The binder covers a surface where a helix of its target, a Corynebacterium methylated-DNA--[protein]-cysteine S-methyltransferase, meets a glycine-rich loop and several strands dotted with arginines. Every structure here is a model, and computation rather than experiment decides whether a swap strengthens, weakens or preserves binding.

Target sequence: MDMFALRTLDTPFGPLTVVAGDAGVRRVLFRGALIDDRPGSGVAARHATQAVGEIGEYLAGERQVFEVSLDVPEPVTFTQRAQAALRGIPFGETVSYAELAELAGNARAFRAAGSACASNPLPVLVPCHRVLASGGGIGGFAGGLTFKRGLLELEGMRF

Starting binder, 65 residues: LEYFFEILKKNGDKDKVYEILKKAYEIVKKAVDNDDDGFGEEKAYLHHFLRMVEVYMEILEQERQ

Folding the sequences together gives this model.
Amino acid sequence: MDMFALRTLDTPFGPLTVVAGDAGVRRVLFRGALIDDRPGSGVAARHATQAVGEIGEYLAGERQVFEVSLDVPEPVTFTQRAQAALRGIPFGETVSYAELAELAGNARAFRAAGSACASNPLPVLVPCHRVLASGGGIGGFAGGLTFKRGLLELEGMRF
Amino acid sequence: LEYFFEILKKNGDKDKVYEILKKAYEIVKKAVDNDDDGFGEEKAYLHHFLRMVEVYMEILEQERQ
């Protein structure tokens, strides 16, 4: 019995794979061609199909807000609170790592906010690309800086 | 490494593949936990590797049930 659906979308920055279960999308993976797609059935397949469609629309400039369900934990730890706070950063806006740390409940924890971005299981859908270094640098991104820069430019920002 | 996953996909021994993934996960997790550079591109890449390993292990676990 296959509980997970995996779908891969080709993008100008390489393939992305969405992993969904019954509660929603659980992962977005860069270089997803390394893991075989699993069509799945039922609710999981619907979540995965919806996510791929919405990411495709976003990358085409046709969508700014995602509606697909995400399977994320209650925000108990600092990492979980920082990842939850990422979801509140609007399309076309950015915050610094220090500002993210403050939103997550500890303004001094800017290194931990960086780690929360690095460990984000749902990049693109949870917009860790919208977090920048306070000195004006682009910061990091698990998908590589070309991808991060591309997303920021898509959102109307110049780098 | 992408080569790492490609080799594992071709291996027919699912139990051996699972144990290799578990060991790789432990090694990389320890390296990530010991690195205090929260902004580093290398750390973000290593976290992504961990996410891929987790998914592969979950798939193998479901196939054994």

Swaps are always made in the binder. Each round is compared with the template, the best design so far.

## Round 1: Position 41

Q: Is the Glu41→Gln variant a tighter or a looser binder than the template?

A: Tighter, the prediction says. Glu41, in the binder's third helix, rests on target Leu145 and hydrogen-bonds to its backbone. Gln keeps the packing, extends it to target Gly140 and Phe141, and bonds to the Phe141 backbone instead. A neutral amide, able to donate hydrogen bonds as well as accept them, probably suits this loop better than an acid. Gln41 joins the template.

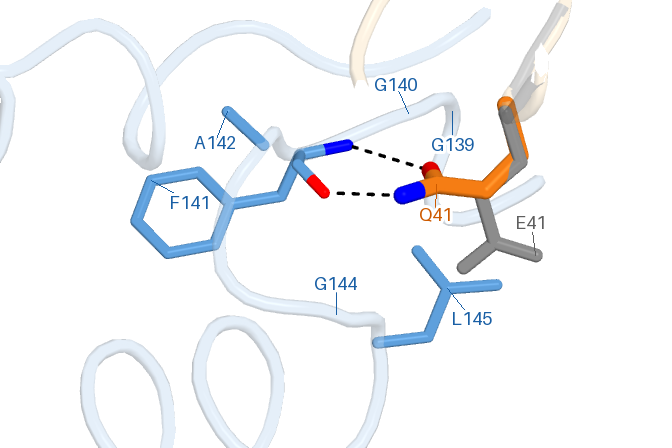
Glu41→Gln beside target Gly140, Phe141 and Leu145, with the old side chain gray, the new one orange and target residues blue. Each close-up shows one of several predicted models, with close polar atoms joined by dashes; the text goes by what most predictions agree on, which may be fewer bonds.

## Round 2: Position 39

Q: Can Phe39→Ser out-bind the template?

A: No, the prediction is a tie. Phe39 reaches from a binder loop to target Tyr97, Phe110, Arg111 and Gly114, while little Ser finds no lasting partner. New packing by binder Ala44 and His48 may compensate for the missing ring. Phe39 stays.

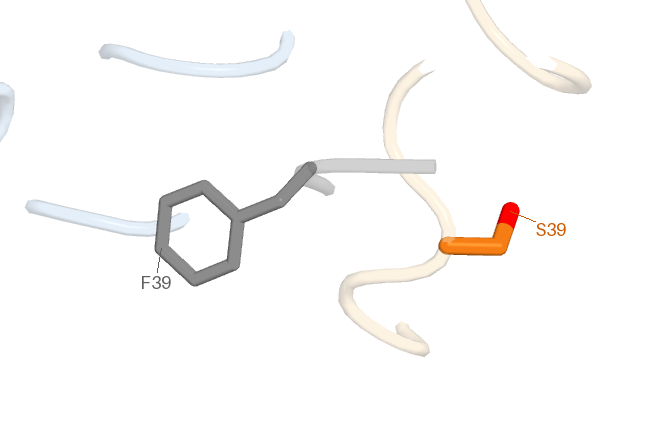
Phe39→Ser, with the old binder laid onto the new pose and no target residue close enough to draw.

## Round 3: Position 39

Q: Does binding go down after Phe39→Asn?

A: No, predicted binding stays level. Of the ring's target partners, Asn keeps only Tyr97, but its backbone bonds to that of target Gly140. Binder Gly38 also gains a backbone bond to target Ser115, so main-chain bonding may offset the lost packing. The template is unchanged.

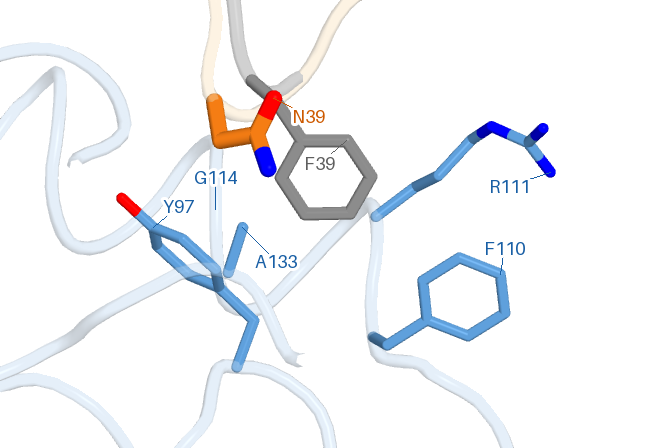
Phe39→Asn with target Tyr97, Phe110, Arg111 and Gly114.

## Round 4: Positions 59 and 63

Q: Is Ile59→Leu with Glu63→Gln worth pursuing?

A: Not for binding, which is predicted to hold steady. Near the end of the third helix, Leu59 trades target Phe4 for Leu6 and still leans on target Arg38. Neutral Gln63 gives up the salt bridge to that arginine, while binder Glu58 gains one to target Arg27. These exchanges may cancel out, and neither swap is kept.

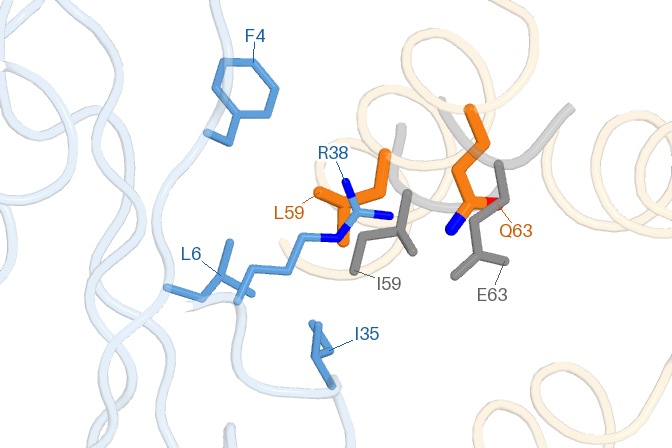
Ile59→Leu and Glu63→Gln with target Phe4, Leu6 and Arg38.

## Round 5: Positions 39 and 55

Q: Do Phe39→Met and Val55→Leu make a tighter or a looser binder?

A: Neither; predicted affinity matches the template. Met39 holds target Tyr97 and Phe110 but lets go of Arg111 and Gly114. In the third helix, Leu55 keeps target Val19 and Ile35 and exchanges Leu29 for Phe4. Both side chains remain hydrophobic, and seem to shift the packing without improving it. Both are set aside.

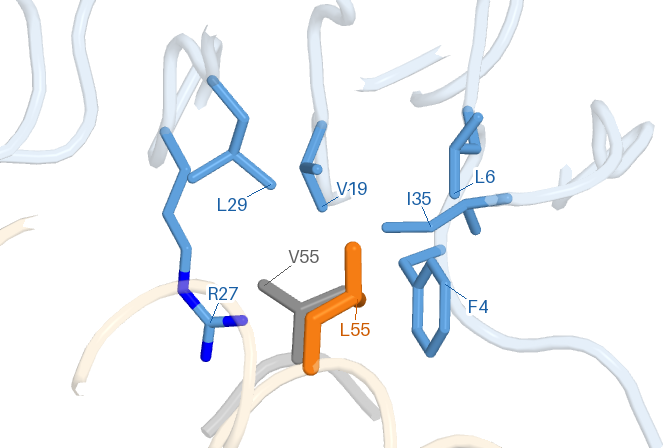
Val55→Leu among target Phe4, Val19, Leu29 and Ile35.

## Round 6: Positions 44 and 54

Q: Can Ala44→Asn with Glu54→Phe out-bind the template?

A: No, it is predicted to fall far short. Both sit in the third helix. Ala44 touches target Ala142; Asn adds Ala118, Gly140 and Phe141, and bonds to the Ala142 backbone. Phe54 lies against target Arg27 but cannot form glutamate's salt bridge. The lost charge pair, crowding at 44, or both could outweigh the added contacts. The template stands.

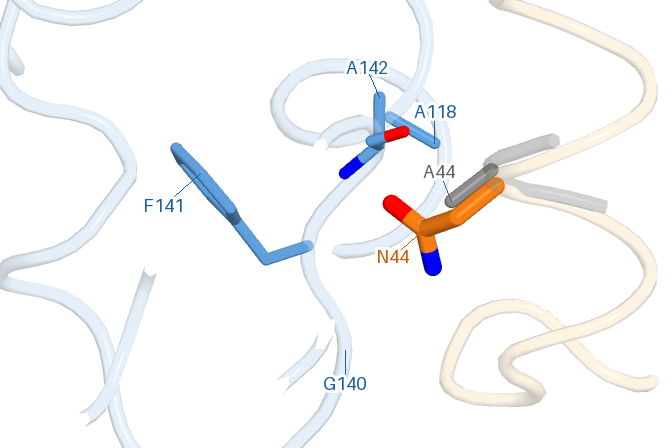
Ala44→Asn with target Ala118, Gly140, Phe141 and Ala142.

## Round 7: Positions 39 and 44

Q: Does binding drop with Phe39→Leu and Ala44→Lys?

A: Yes, it is predicted to drop. Leu39 retains only target Tyr97 and Phe110. Lys44 spreads beyond target Ala142 to Ala118, Gly140 and Phe141, bringing a long, charged side chain into uncharged surroundings. Since position 39 has tolerated other losses, suspicion falls on Lys44, though it is not tested alone. Neither is kept.

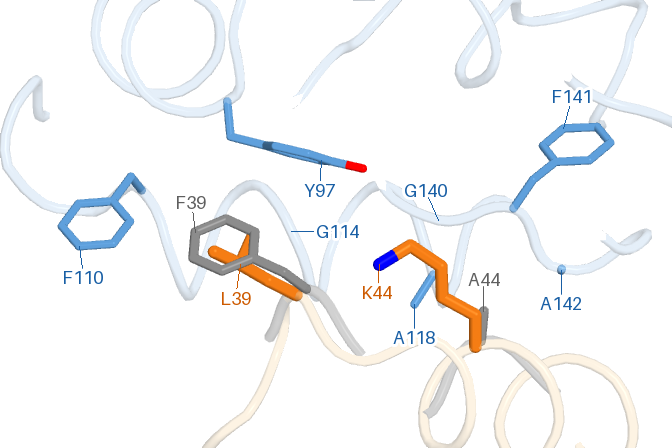
Phe39→Leu and Ala44→Lys with target Tyr97, Phe110, Ala118 and Phe141.

## Round 8: Positions 5 and 54

Q: Is Phe5→His with Glu54→Lys worth pursuing?

A: No, it is predicted to bind worse. In the first helix, His5 settles against target Leu34, which Phe only grazes. Lys54 loses the salt bridge to target Arg27 and finds no stable replacement, plausibly because like charges repel. Salt bridges from binder Glu2 and Lys9 to target Arg31 and Asp36 also vanish, so the cause may be shared. Both swaps are dropped.

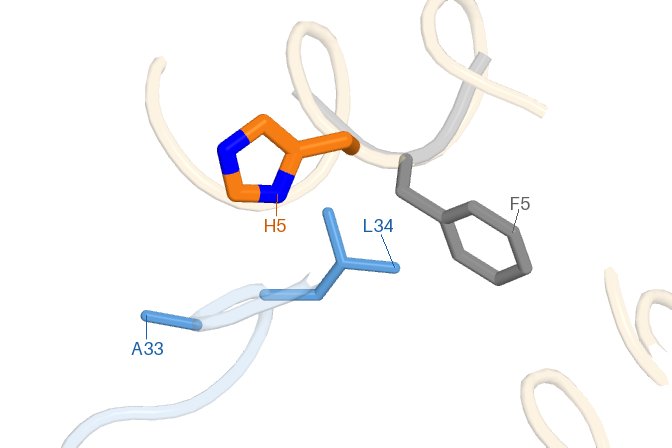
Phe5→His beside target Ala33 and Leu34.

## Round 9: Position 38

Q: Is Gly38→Pro tighter or looser than the template?

A: Tighter, as modelled. This loop glycine hardly reaches target Arg111, Gly114 and Ser115, whereas proline's ring nestles against them. The backbones of binder Asp36 and Phe39 also gain hydrogen bonds to target Arg111 and Gly140, respectively. Proline restricts backbone motion, so it may hold the loop in a binding shape. Pro38 enters the template.

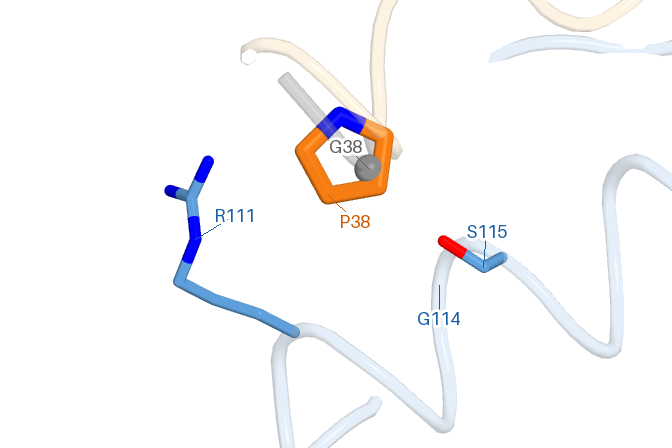
Gly38→Pro against target Arg111, Gly114 and Ser115.

## Round 10: Positions 2 and 48

Q: Can Glu2→Met with His48→Asn out-bind the template?

A: No, the computed result is a draw. Met2, in the first helix, touches target Leu34 just as Glu does. Asn48, in the third, preserves histidine's packing and backbone hydrogen bond at target Phe30 but loses Leu29 and Ala142. A smaller polar group can apparently do much of the job. Neither swap goes forward.

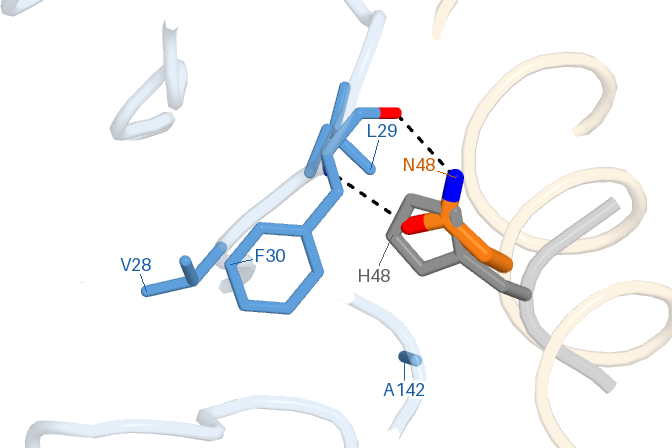
His48→Asn with target Leu29, Phe30 and Ala142.

## Round 11: Position 62

Q: Does Gln62→Met weaken binding?

A: No, it is expected to stay level. Near the binder's tail, Gln62 rests on target Met3 and Phe4, and Met rests on Asp2 and Phe4. A more hydrophobic side chain seems to earn nothing at this edge of the interface. Gln62 remains.

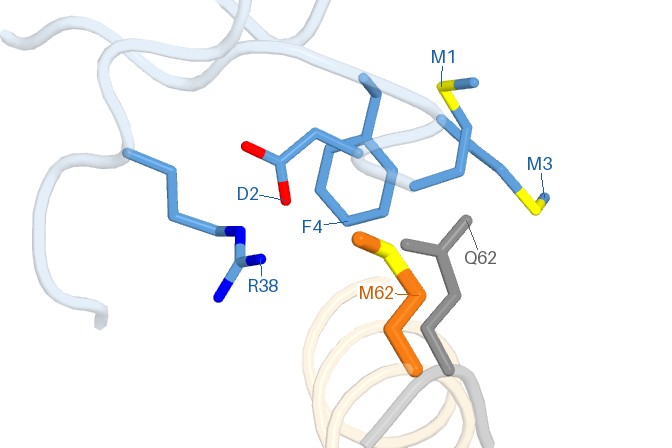
Gln62→Met beside target Asp2, Met3 and Phe4.

## Round 12: Positions 39 and 54

Q: Are Phe39→Leu and Glu54→Lys worth pursuing together?

A: No, predicted binding is weaker. Leu39 keeps the backbone bond to target Gly140, but its packing shrinks to Tyr97. Lys54 merely brushes target Arg27, with the salt bridge gone. Every variant lacking Glu54 has lost ground, which points to that bridge, although a second swap is always present. The template stays.

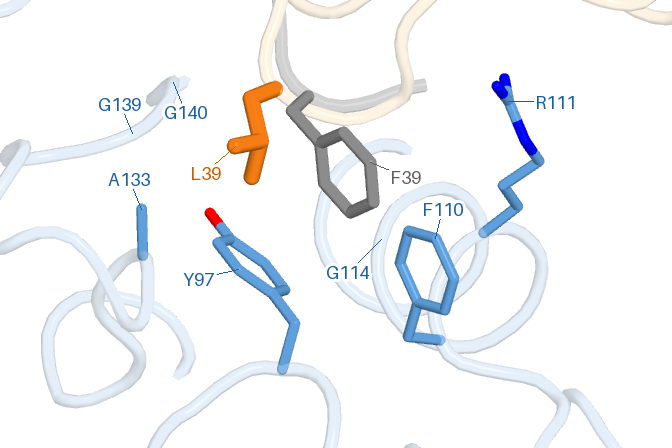
Phe39→Leu with target Tyr97, Phe110, Arg111 and Gly140.

## Round 13: Positions 36 and 43

Q: Do Asp36→Asn and Lys43→Tyr give a tighter or a looser binder?

A: Tighter, by prediction. In the binder loop, Asn36 keeps the same backbone bond to target Arg111. Tyr43, in the third helix, hydrogen-bonds to target Ser115 as Lys does, and also packs against Ser115 and Ala118. A ring with a polar tip plausibly suits these small residues, but the credit belongs to the pair. Both join the template.

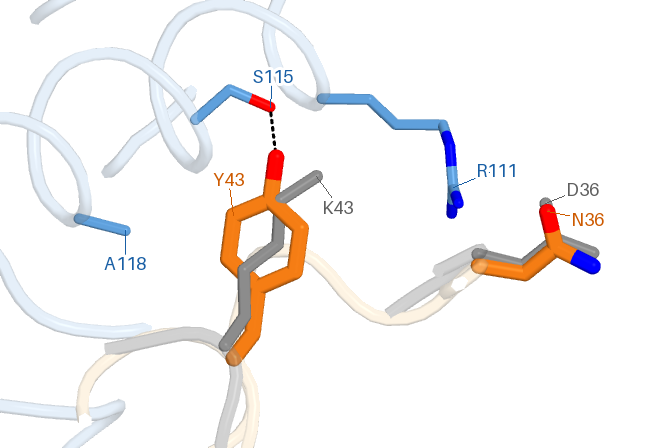
Asp36→Asn and Lys43→Tyr with target Arg111, Ser115 and Ala118.

## Round 14: Positions 52 and 62

Q: Can Met52→Ile with Gln62→Glu beat the template?

A: No, they are predicted to tie. Met52, midway along the third helix, leans on target Leu34, which the shorter Ile only skims. Glu62 loses glutamine's hydrogen bonds to target Met1 and Asp2. It gains a salt bridge to target Arg38 but sits near negative Asp2, so attraction and repulsion may balance. Neither is kept.

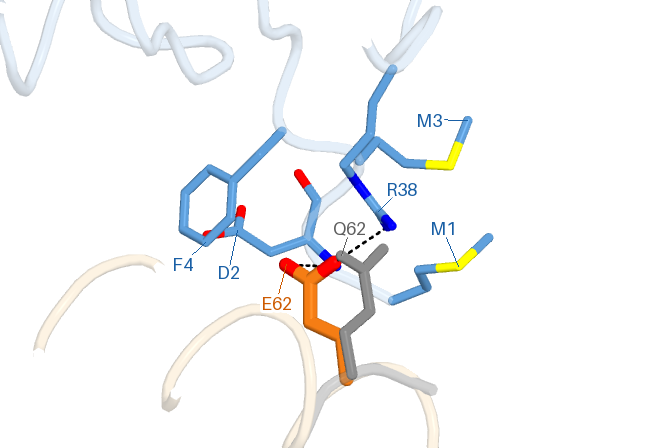
Gln62→Glu with target Met1, Asp2 and Arg38.

## Round 15: Position 37

Q: Does binding go down after Asp37→Ile?

A: Yes, in the model it does. Both residues make only glancing contact with target Arg111, so the explanation may lie with their loop neighbors. Binder Asn36 loses its bond to that arginine, and Pro38 lifts off target Arg111 and Gly114. Aspartate may support a loop shape that branched isoleucine disturbs. Asp37 stays.

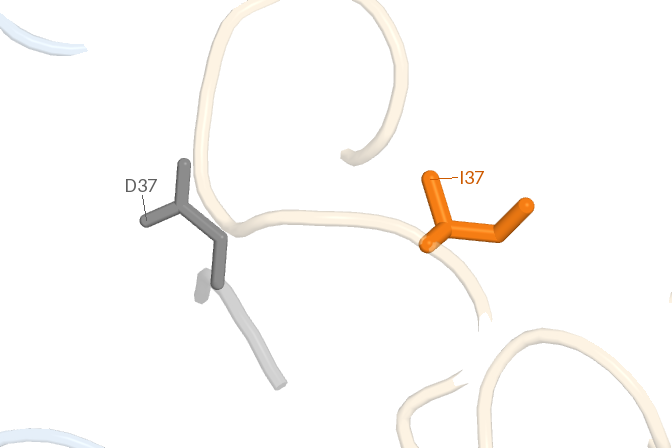
Asp37→Ile, with the old binder laid onto the new pose and no target residue near enough to draw.

## Round 16: Positions 39 and 55

Q: Is Phe39→Tyr with Val55→Ile worth pursuing?

A: Yes, it is predicted to bind better. Tyr39 keeps the packing on target Tyr97, Arg111 and Gly114 and the bond to Gly140, and adds hydrogen bonds to the Phe110 and Arg111 backbones. Ile55 holds target Val19, Arg27 and Leu29 while trading Ile35 for Phe4. Tyrosine's hydroxyl, isoleucine's extra bulk, or both may explain the gain. Both swaps are kept.

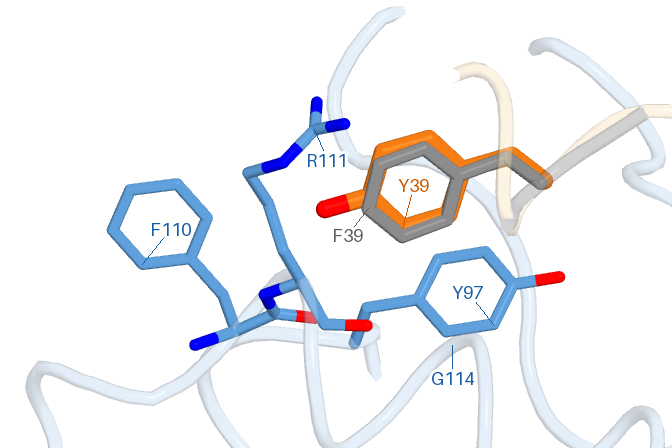
Phe39→Tyr with target Tyr97, Phe110, Arg111 and Gly114.

## What this target wants

The best design carries Asn36, Pro38, Tyr39, Gln41, Tyr43 and Ile55. It is predicted to bind far better than the starting binder, with a confidently modelled interface.

Final binder: LEYFFEILKKNGDKDKVYEILKKAYEIVKKAVDNDNDPYGQEYAYLHHFLRMVEIYMEILEQERQ

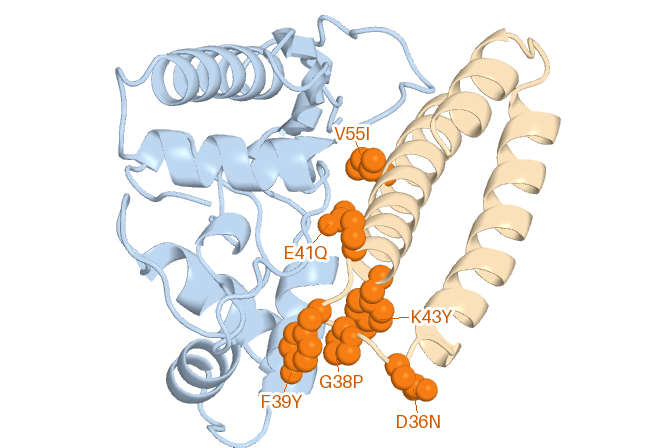
The whole final complex, with the target pale blue, the binder pale orange and side chains that differ from the start as orange spheres.

The predictions favor a well-shaped binder loop against the target helix around Arg111, with Asp at 37 and Pro at 38. For the target's glycine-rich loop, they favor a neutral amide at binder position 41. They also favor binder Tyr43 together with Asn36, and Tyr39 together with Ile55, putting hydroxyl-bearing rings on the target helix and a branched hydrophobic side chain on the strands. Binder His47, Arg51, Tyr56 and Glu58 carry contacts too, but are never varied.

Binder positions 2, 48, 52, 59, 62 and 63 tolerate the swaps tried, without predicted gain. The models argue against Ile at 37 and, on evidence from paired swaps only, against enlarging Ala44 to Asn or Lys, or giving up the negative charge of Glu54 opposite target Arg27.